The target is a VapC9 PIN-like domain-containing protein from Nanoarchaeota: MQYKILIDSNVFFIPFYYNYDIIEELKLFLNRKDINYVGLYTLRKNIIEIEDKLKSTRSEKSKKLYKLVLDYINKNNINIIETNKNNEKTDRLIVNISLSGDFIVCTQDKNLRYILRKLKVPVIFYSNKELHIIYGN

The starting design is a 77-residue minibinder: MKYTEEQIKRTARGGAKVYIEIAKNNEELFIELLLFLQEGIKKEDVKKLYKKLKEKNPKTLDEVYEEIKKFLEELNQ

Co-folded model of the target and the binder:
């Protein structure tokens, strides 16, 4: 079975908050677990939200951070799933897309993790300086 | 309520999976998950949907999908 790894925007901040190369570690983690995957993905809406924050912030520190995050996403060849321009919340989009096929979701959001667990969608998250996976229930 | 065709199809697909694989015999869980999948849907309408699904007893994902899609389209009118 081959998965698509769907990465929530909050994950891309981990390298800069915790000095942990989350994408490299995720690839190593998936290999150690013998998880077959076709690629790493994120939503267009996740990218747009970061870009909007970059445009609107007055903080030079935050501006530098958002730019580093966008560069990190581009450097790591993250595939982008196109999303409609409607006002639907990103977490709802993640859930609905993850149900359309064989997805694993990577997120730091505890509420999103709860919903995905109930839906039996595998979830990867960073905690205690390492990656964890839960499969549902 | 005004949902796009894409929203209806997506919710019907997710809702079918929820009904068949997760919450077929758990109305409270079905309601919780359906309220999340479709923004703005009323709890009373999800209860009606669950009742219709139990009455019709569709056996496959495709059958459940079509029932949910039809129900959501009717709500949109």
């Amino acid at each position: 079975m081959q998965y698509k790894i769907l990465i929530d925007s909050n994950v891309f901040f981990i390298p800069f908050y915790y000095n942990y190369d989350i994408i490299e570690e995720l690839k190593l983690f998936l290999n150690r677990k013998d998880i077959n995957y076709v690629g790493l993905y994120t939503l267009r809406k996740n990218i747009i939200e970061i870009e909007d924050k970059l445009k609107s912030t007055r903080s030079e520190k935050s501006k530098k951070l958002y730019k580093l995050v966008l560069d990190y996403i581009n450097k790591n060849n993250i595939n982008i799933i196109e999303t409609n321009k409607n006002n639907e919340k990103t977490d709802r989009l993640i859930v609905n897309i993850s149900l359309s096929g064989d997805f694993i979701v990577c997120t730091q959001d505890k509420n999103l993790r709860y919903i995905l667990r109930k839906l039996k969608v595998p979830v990867i998250f960073y905690s205690n300086k390492e990656l964890h996976i839960i499969y549902g229930n | 309520m005004k949902y796009t065709e894409e929203q209806i199809k997506r919710t019907a697909r997710g809702g079918a999976k929820v009904y068949i694989e997760i919450a077929k015999n758990n109305e409270e869980l079905f309601i919780e998950l359906l309220l999340f999948l479709q923004e703005g849907i009323k709890k009373e309408d999800v209860k009606k949907l669950y009742k219709k699904l139990k009455e019709k007893n569709p056996k496959t994902l495709d059958e459940v999908y079509e029932e949910i899609k039809k129900f959501l389209e009717e709500l949109n009118q």

The target site is mostly helical. Its nonpolar Val95, Leu99, Ile115 and Leu119 lie alongside Asp91, Arg92, Asn96 and Tyr114, and a loop adds Asn84, Glu88 and Lys89. The binder meets this surface with its first two helices.

All structures and outcomes here are computed, and none has been checked by experiment. Each mutant is compared with the baseline, the best design so far.

The first mutant, L37Q, changes a helix 2 leucine that grazes the target's Arg92, Val95, Asn96 and Leu99. It is predicted to bind far worse and has no reliable docked position. A polar amide probably suits this partly greasy patch poorly.

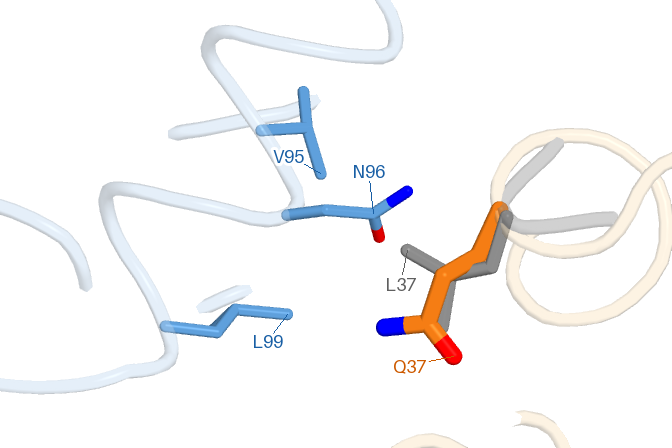
L37Q beside target Val95, Asn96 and Leu99, with the old side chain gray, the new one orange and target residues blue. Throughout, dashed lines are the polar contacts of just the one model drawn; the text goes by what most predictions agree on, which may be fewer bonds.

N25D/E55K alters a loop asparagine and a helix 3 glutamate, neither in regular contact with the target. Predicted binding is essentially unchanged, and the baseline stays. The new residues also stay clear of the target, which may be why their charges matter little.

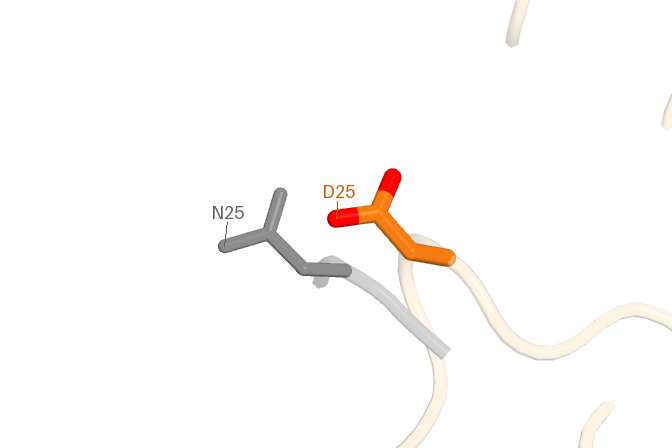
N25D, with no target residue near enough to draw.

In K17M, methionine replaces a helix 1 lysine resting against target Leu99. This mutant is predicted to bind worse, and its placement is uncertain. Methionine keeps a long side chain, so the lysine's charged tip may be what is missed.

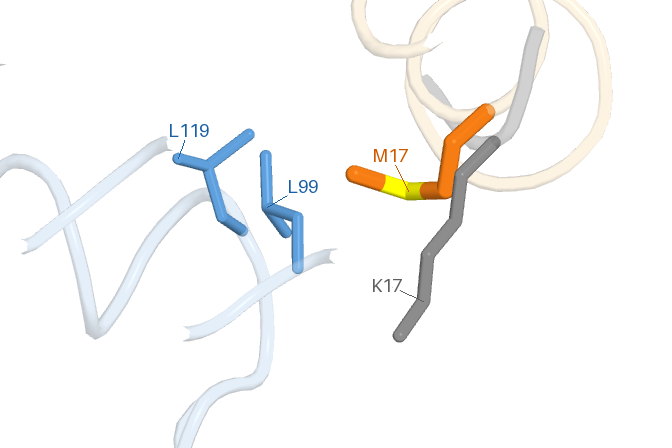
K17M with target Leu99 and Leu119.

G14I adds a side chain to helix 1 where glycine only brushes target Leu99. The prediction is for worse binding, with no dependable complex to inspect. Isoleucine's branched, wholly nonpolar shape may fit badly beside target Asn96.

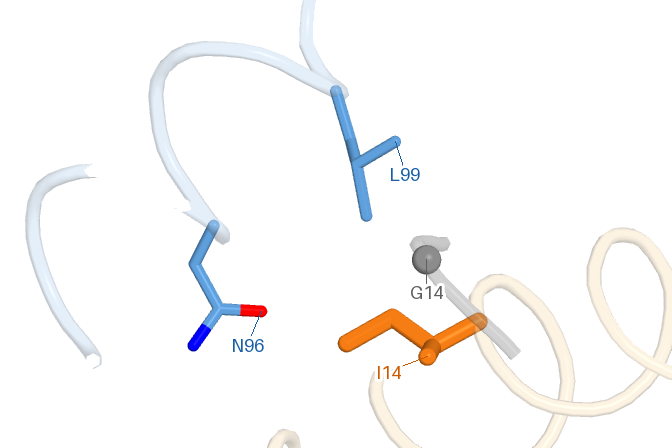
G14I with target Asn96 and Leu99.

L37H returns to the leucine that skims target Arg92, Val95, Asn96 and Leu99. Histidine here is predicted to bind far worse, leaving the binder without a settled position. Like glutamine, it changes both shape and polarity, and either could be the trouble.

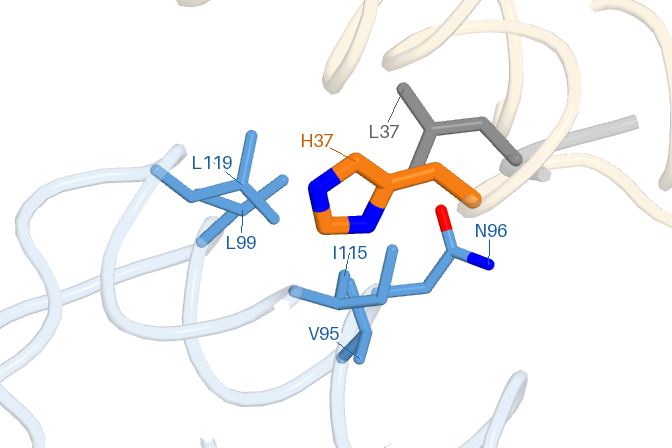
L37H laid onto the earlier design's pose, with target Val95, Asn96, Leu99, Ile115 and Leu119.

R10I/L37F changes that same leucine along with helix 1's Arg10, which forms a salt bridge to target Glu88 and leans on Asn96. The pair is predicted to bind worse and cannot be placed reliably. Isoleucine cannot keep the salt bridge and phenylalanine may crowd its neighbours, but the effects cannot be separated.

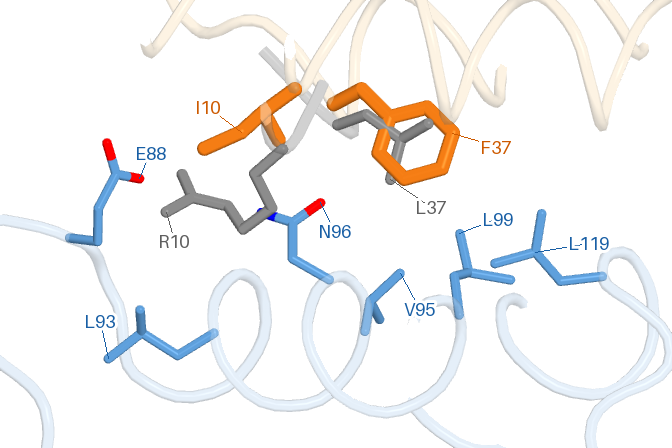
R10I/L37F with target Glu88, Leu93, Val95, Asn96, Leu99 and Leu119.

F36W enlarges a helix 2 residue that lies against target Asp91, Arg92, Val95 and Ile115, with a backbone hydrogen bond to Arg92. It is predicted to bind better and becomes the baseline. Tryptophan keeps that bond and the packing on Asp91, Val95 and Ile115, and its broader ring plausibly covers the patch more fully. Elsewhere, binder Arg10 gains a hydrogen bond to target Asn96 and binder Ile22 reaches target Lys120, though binder Glu39 nears the target's like-charged Glu88.

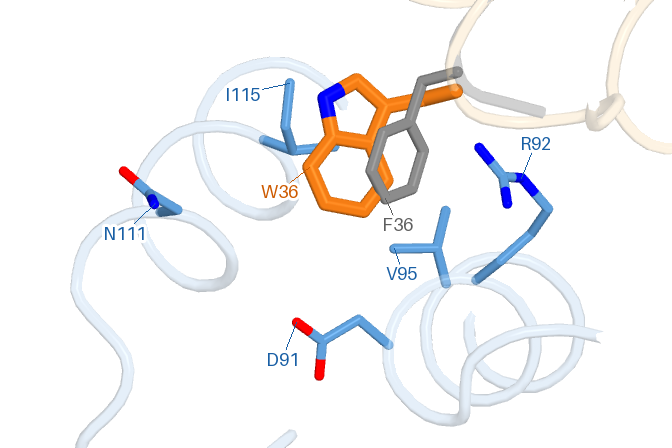
F36W with target Asp91, Arg92, Val95, Asn111 and Ile115.

Q7N shortens a helix 1 glutamine in glancing contact with target Glu88. The mutant is predicted to bind about as well and is not kept. Asparagine makes the same light contact. Binder Glu6 loses its hydrogen bond to target Asn84, suggesting that this bond contributes little.

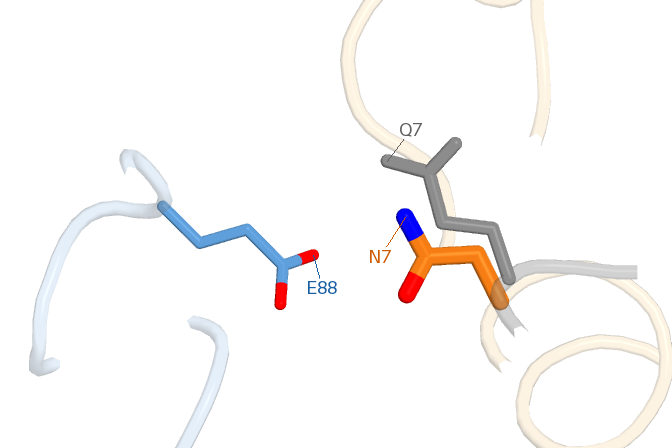
Q7N with target Glu88.

A12S adds a hydroxyl to a helix 1 alanine with no lasting target contact. Binding is predicted to worsen. Serine does not engage the target either, but binder Arg10 loses its hydrogen bond to target Asn96. Serine favors helices less than alanine does, so the effect may be indirect.

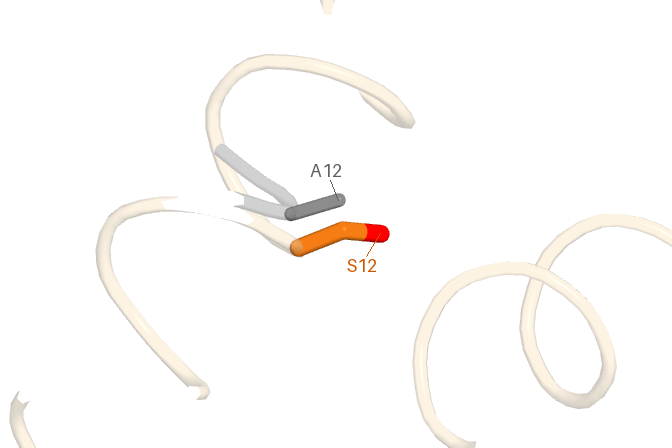
A12S, with no target residue within drawing range.

L37H/E39Y replaces Leu37, now making a backbone hydrogen bond to target Asn96, and the loop residue Glu39, which sits near target Glu88 and lies against Arg92 in a salt bridge. The combination is predicted to bind far worse, with no trustworthy arrangement. L37H alone was already very damaging, so little can be concluded about the tyrosine.

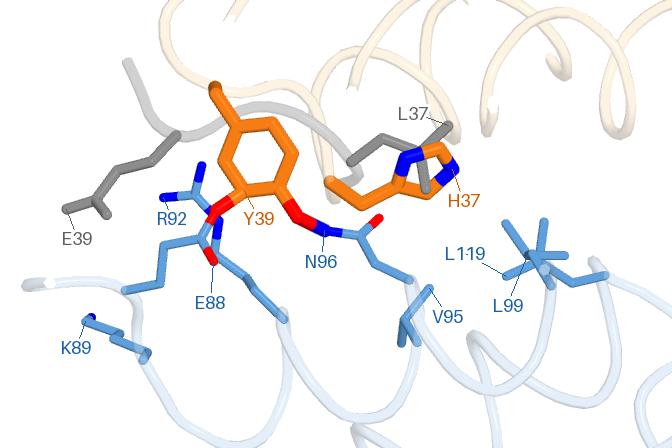
L37H/E39Y with target Glu88, Lys89, Arg92, Val95, Asn96, Leu99 and Leu119.

E32P swaps out a helix 2 glutamate that touches and hydrogen bonds to target Tyr114. Predicted binding is far worse, and no clear docking emerges. Proline cannot make the glutamate's side-chain bond and probably distorts the helix carrying Trp36 and Leu37.

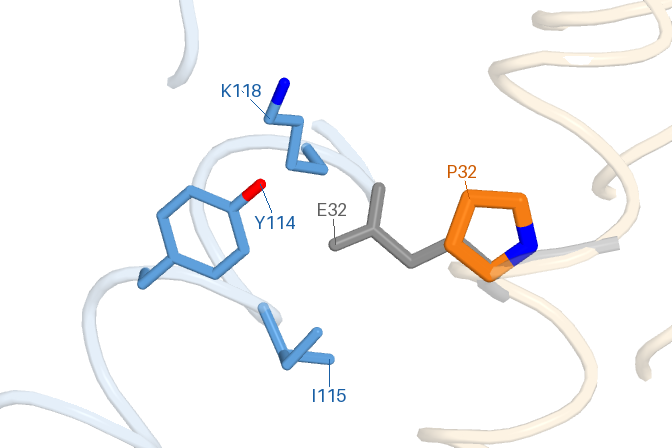
E32P laid onto the earlier design's pose, with target Tyr114, Ile115 and Lys118.

K9R/G14N changes helix 1 at Lys9, which has no regular target partner, and Gly14, which just reaches target Leu99. This mutant is predicted to bind far better, and both mutations join the baseline. Asn14 hydrogen bonds to target Asn96, including its backbone, and settles against Leu99, while binder Glu32 gains packing on target Ile115. Arg9 finds no steady partner, so the contacts point to Asn14, although this pair does not isolate it.

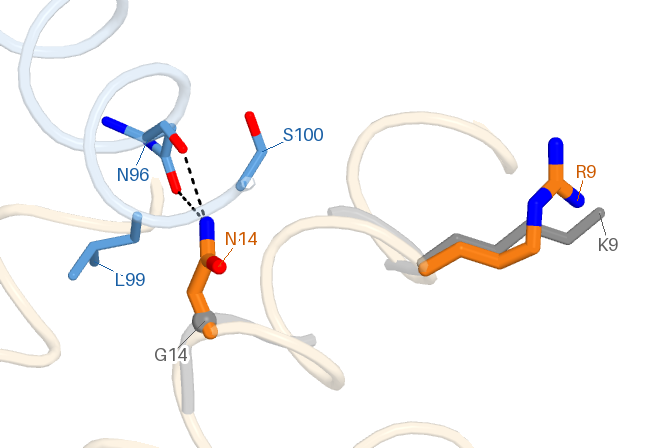
K9R/G14N with target Asn96, Leu99 and Ser100.

W36F/E39D shrinks Trp36, which covers target Asp91, Val95 and Ile115, and Glu39, now lying against target Glu88 and Arg92. It is predicted to bind far worse. Phe36 regains its original contacts and Asp39 touches only Arg92. Among other shifts, binder Asn14 loses its hold on target Leu99 and the Asn96 backbone, and binder Arg10 approaches the target's like-charged Lys85. The smaller side chains may together change how helix 1 sits.

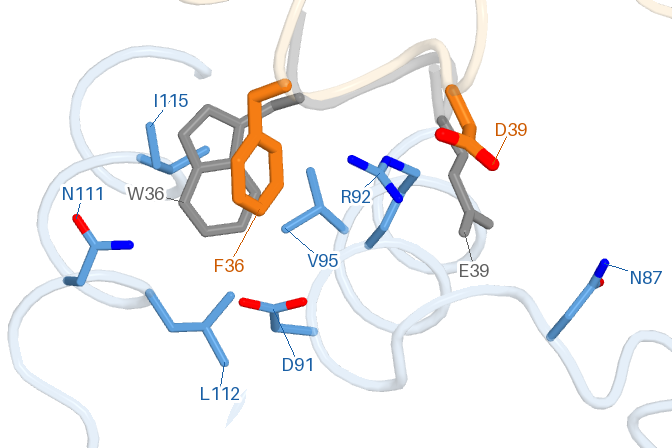
W36F/E39D with target Asn87, Asp91, Arg92, Val95, Asn111, Leu112 and Ile115.

L33F/L37I alters helix 2 at Leu33, nestled against target Ile115 and Leu119, and Leu37, with its backbone bond to target Asn96. Far worse binding is predicted, without a convincing complex. Both replacements are nonpolar, which suggests that shape matters at one or both positions.

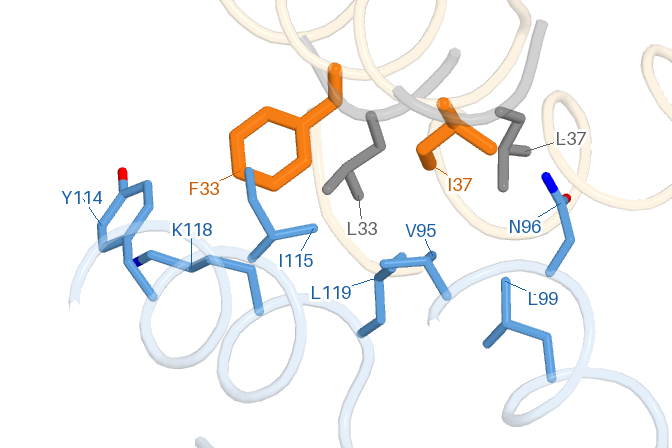
L33F/L37I with target Val95, Asn96, Leu99, Tyr114, Ile115, Lys118 and Leu119.

Q38L/D62E changes a loop glutamine that brushes target Arg92 and a helix 4 aspartate with no consistent target contact. The mutant is predicted to bind better and takes over as the baseline. Neither new residue holds on to the target, so their own contacts do not explain the gain. The loop may shift: binder Trp36 adds packing on target Arg92 and Asn111, while binder Glu39 leaves target Glu88 and Arg92 to hydrogen bond with the Lys89 backbone.

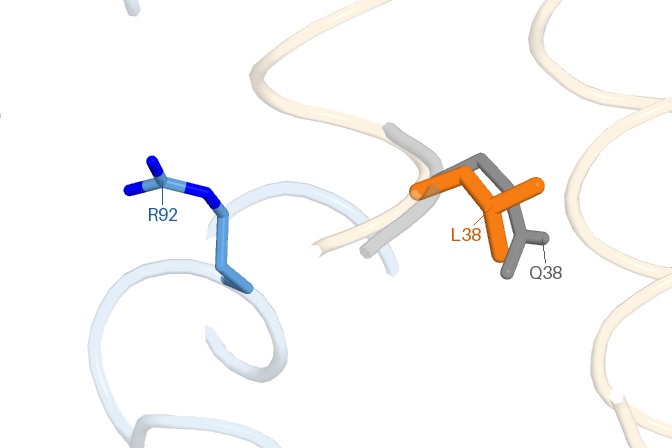
Q38L with target Arg92.

N14S shortens the helix 1 asparagine that bonds to target Asn96 and rests on Leu99. Serine is predicted to bind far worse. It keeps a hydrogen bond to Asn96 but misses that residue's backbone and Leu99, implying that asparagine's reach and amide group matter.

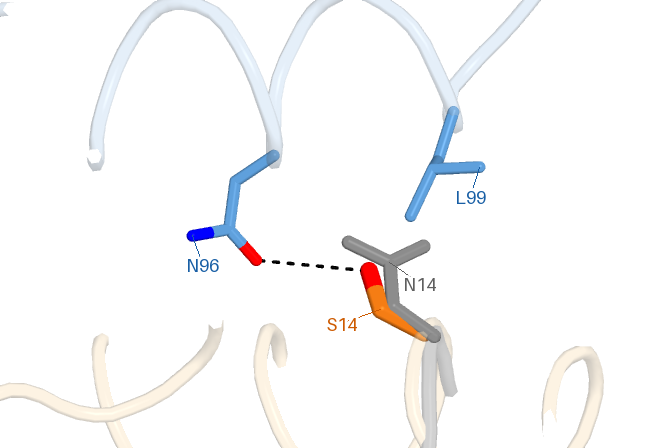
N14S with target Asn96 and Leu99.

The best design overall is K9R/G14N/F36W/Q38L/D62E, which has a confidently modelled interface and is predicted to bind far better than the start: MKYTEEQIRRTARNGAKVYIEIAKNNEELFIELLLWLLEGIKKEDVKKLYKKLKEKNPKTLEEVYEEIKKFLEELNQ

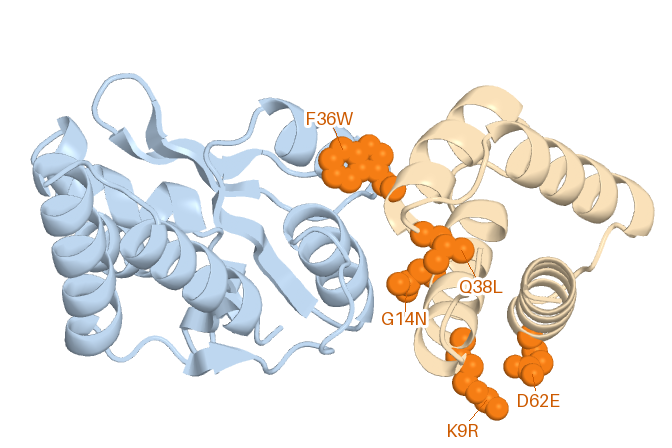
The whole final complex, with the target pale blue, the binder pale orange and side chains that differ from the start as orange spheres.

Against this target, the predictions favor polar side chains on binder helix 1. Position 14 wants asparagine, which bonds to target Asn96 while touching Leu99, as the shorter serine does not. Lys17 is preferred to methionine beside target Leu99. Arg10 pairs with target Glu88 and Asn96, though it was never changed alone.

On helix 2, they favor tryptophan at 36 over target Val95 and Ile115, leucine at 37, and keeping Leu33 against target Ile115 and Leu119 and Glu32 against target Tyr114. They argue against glutamine or histidine at 37, isoleucine at 14, reshaping both leucines at once, shrinking 36 and 39 together, and helix-weakening mutations such as E32P and A12S.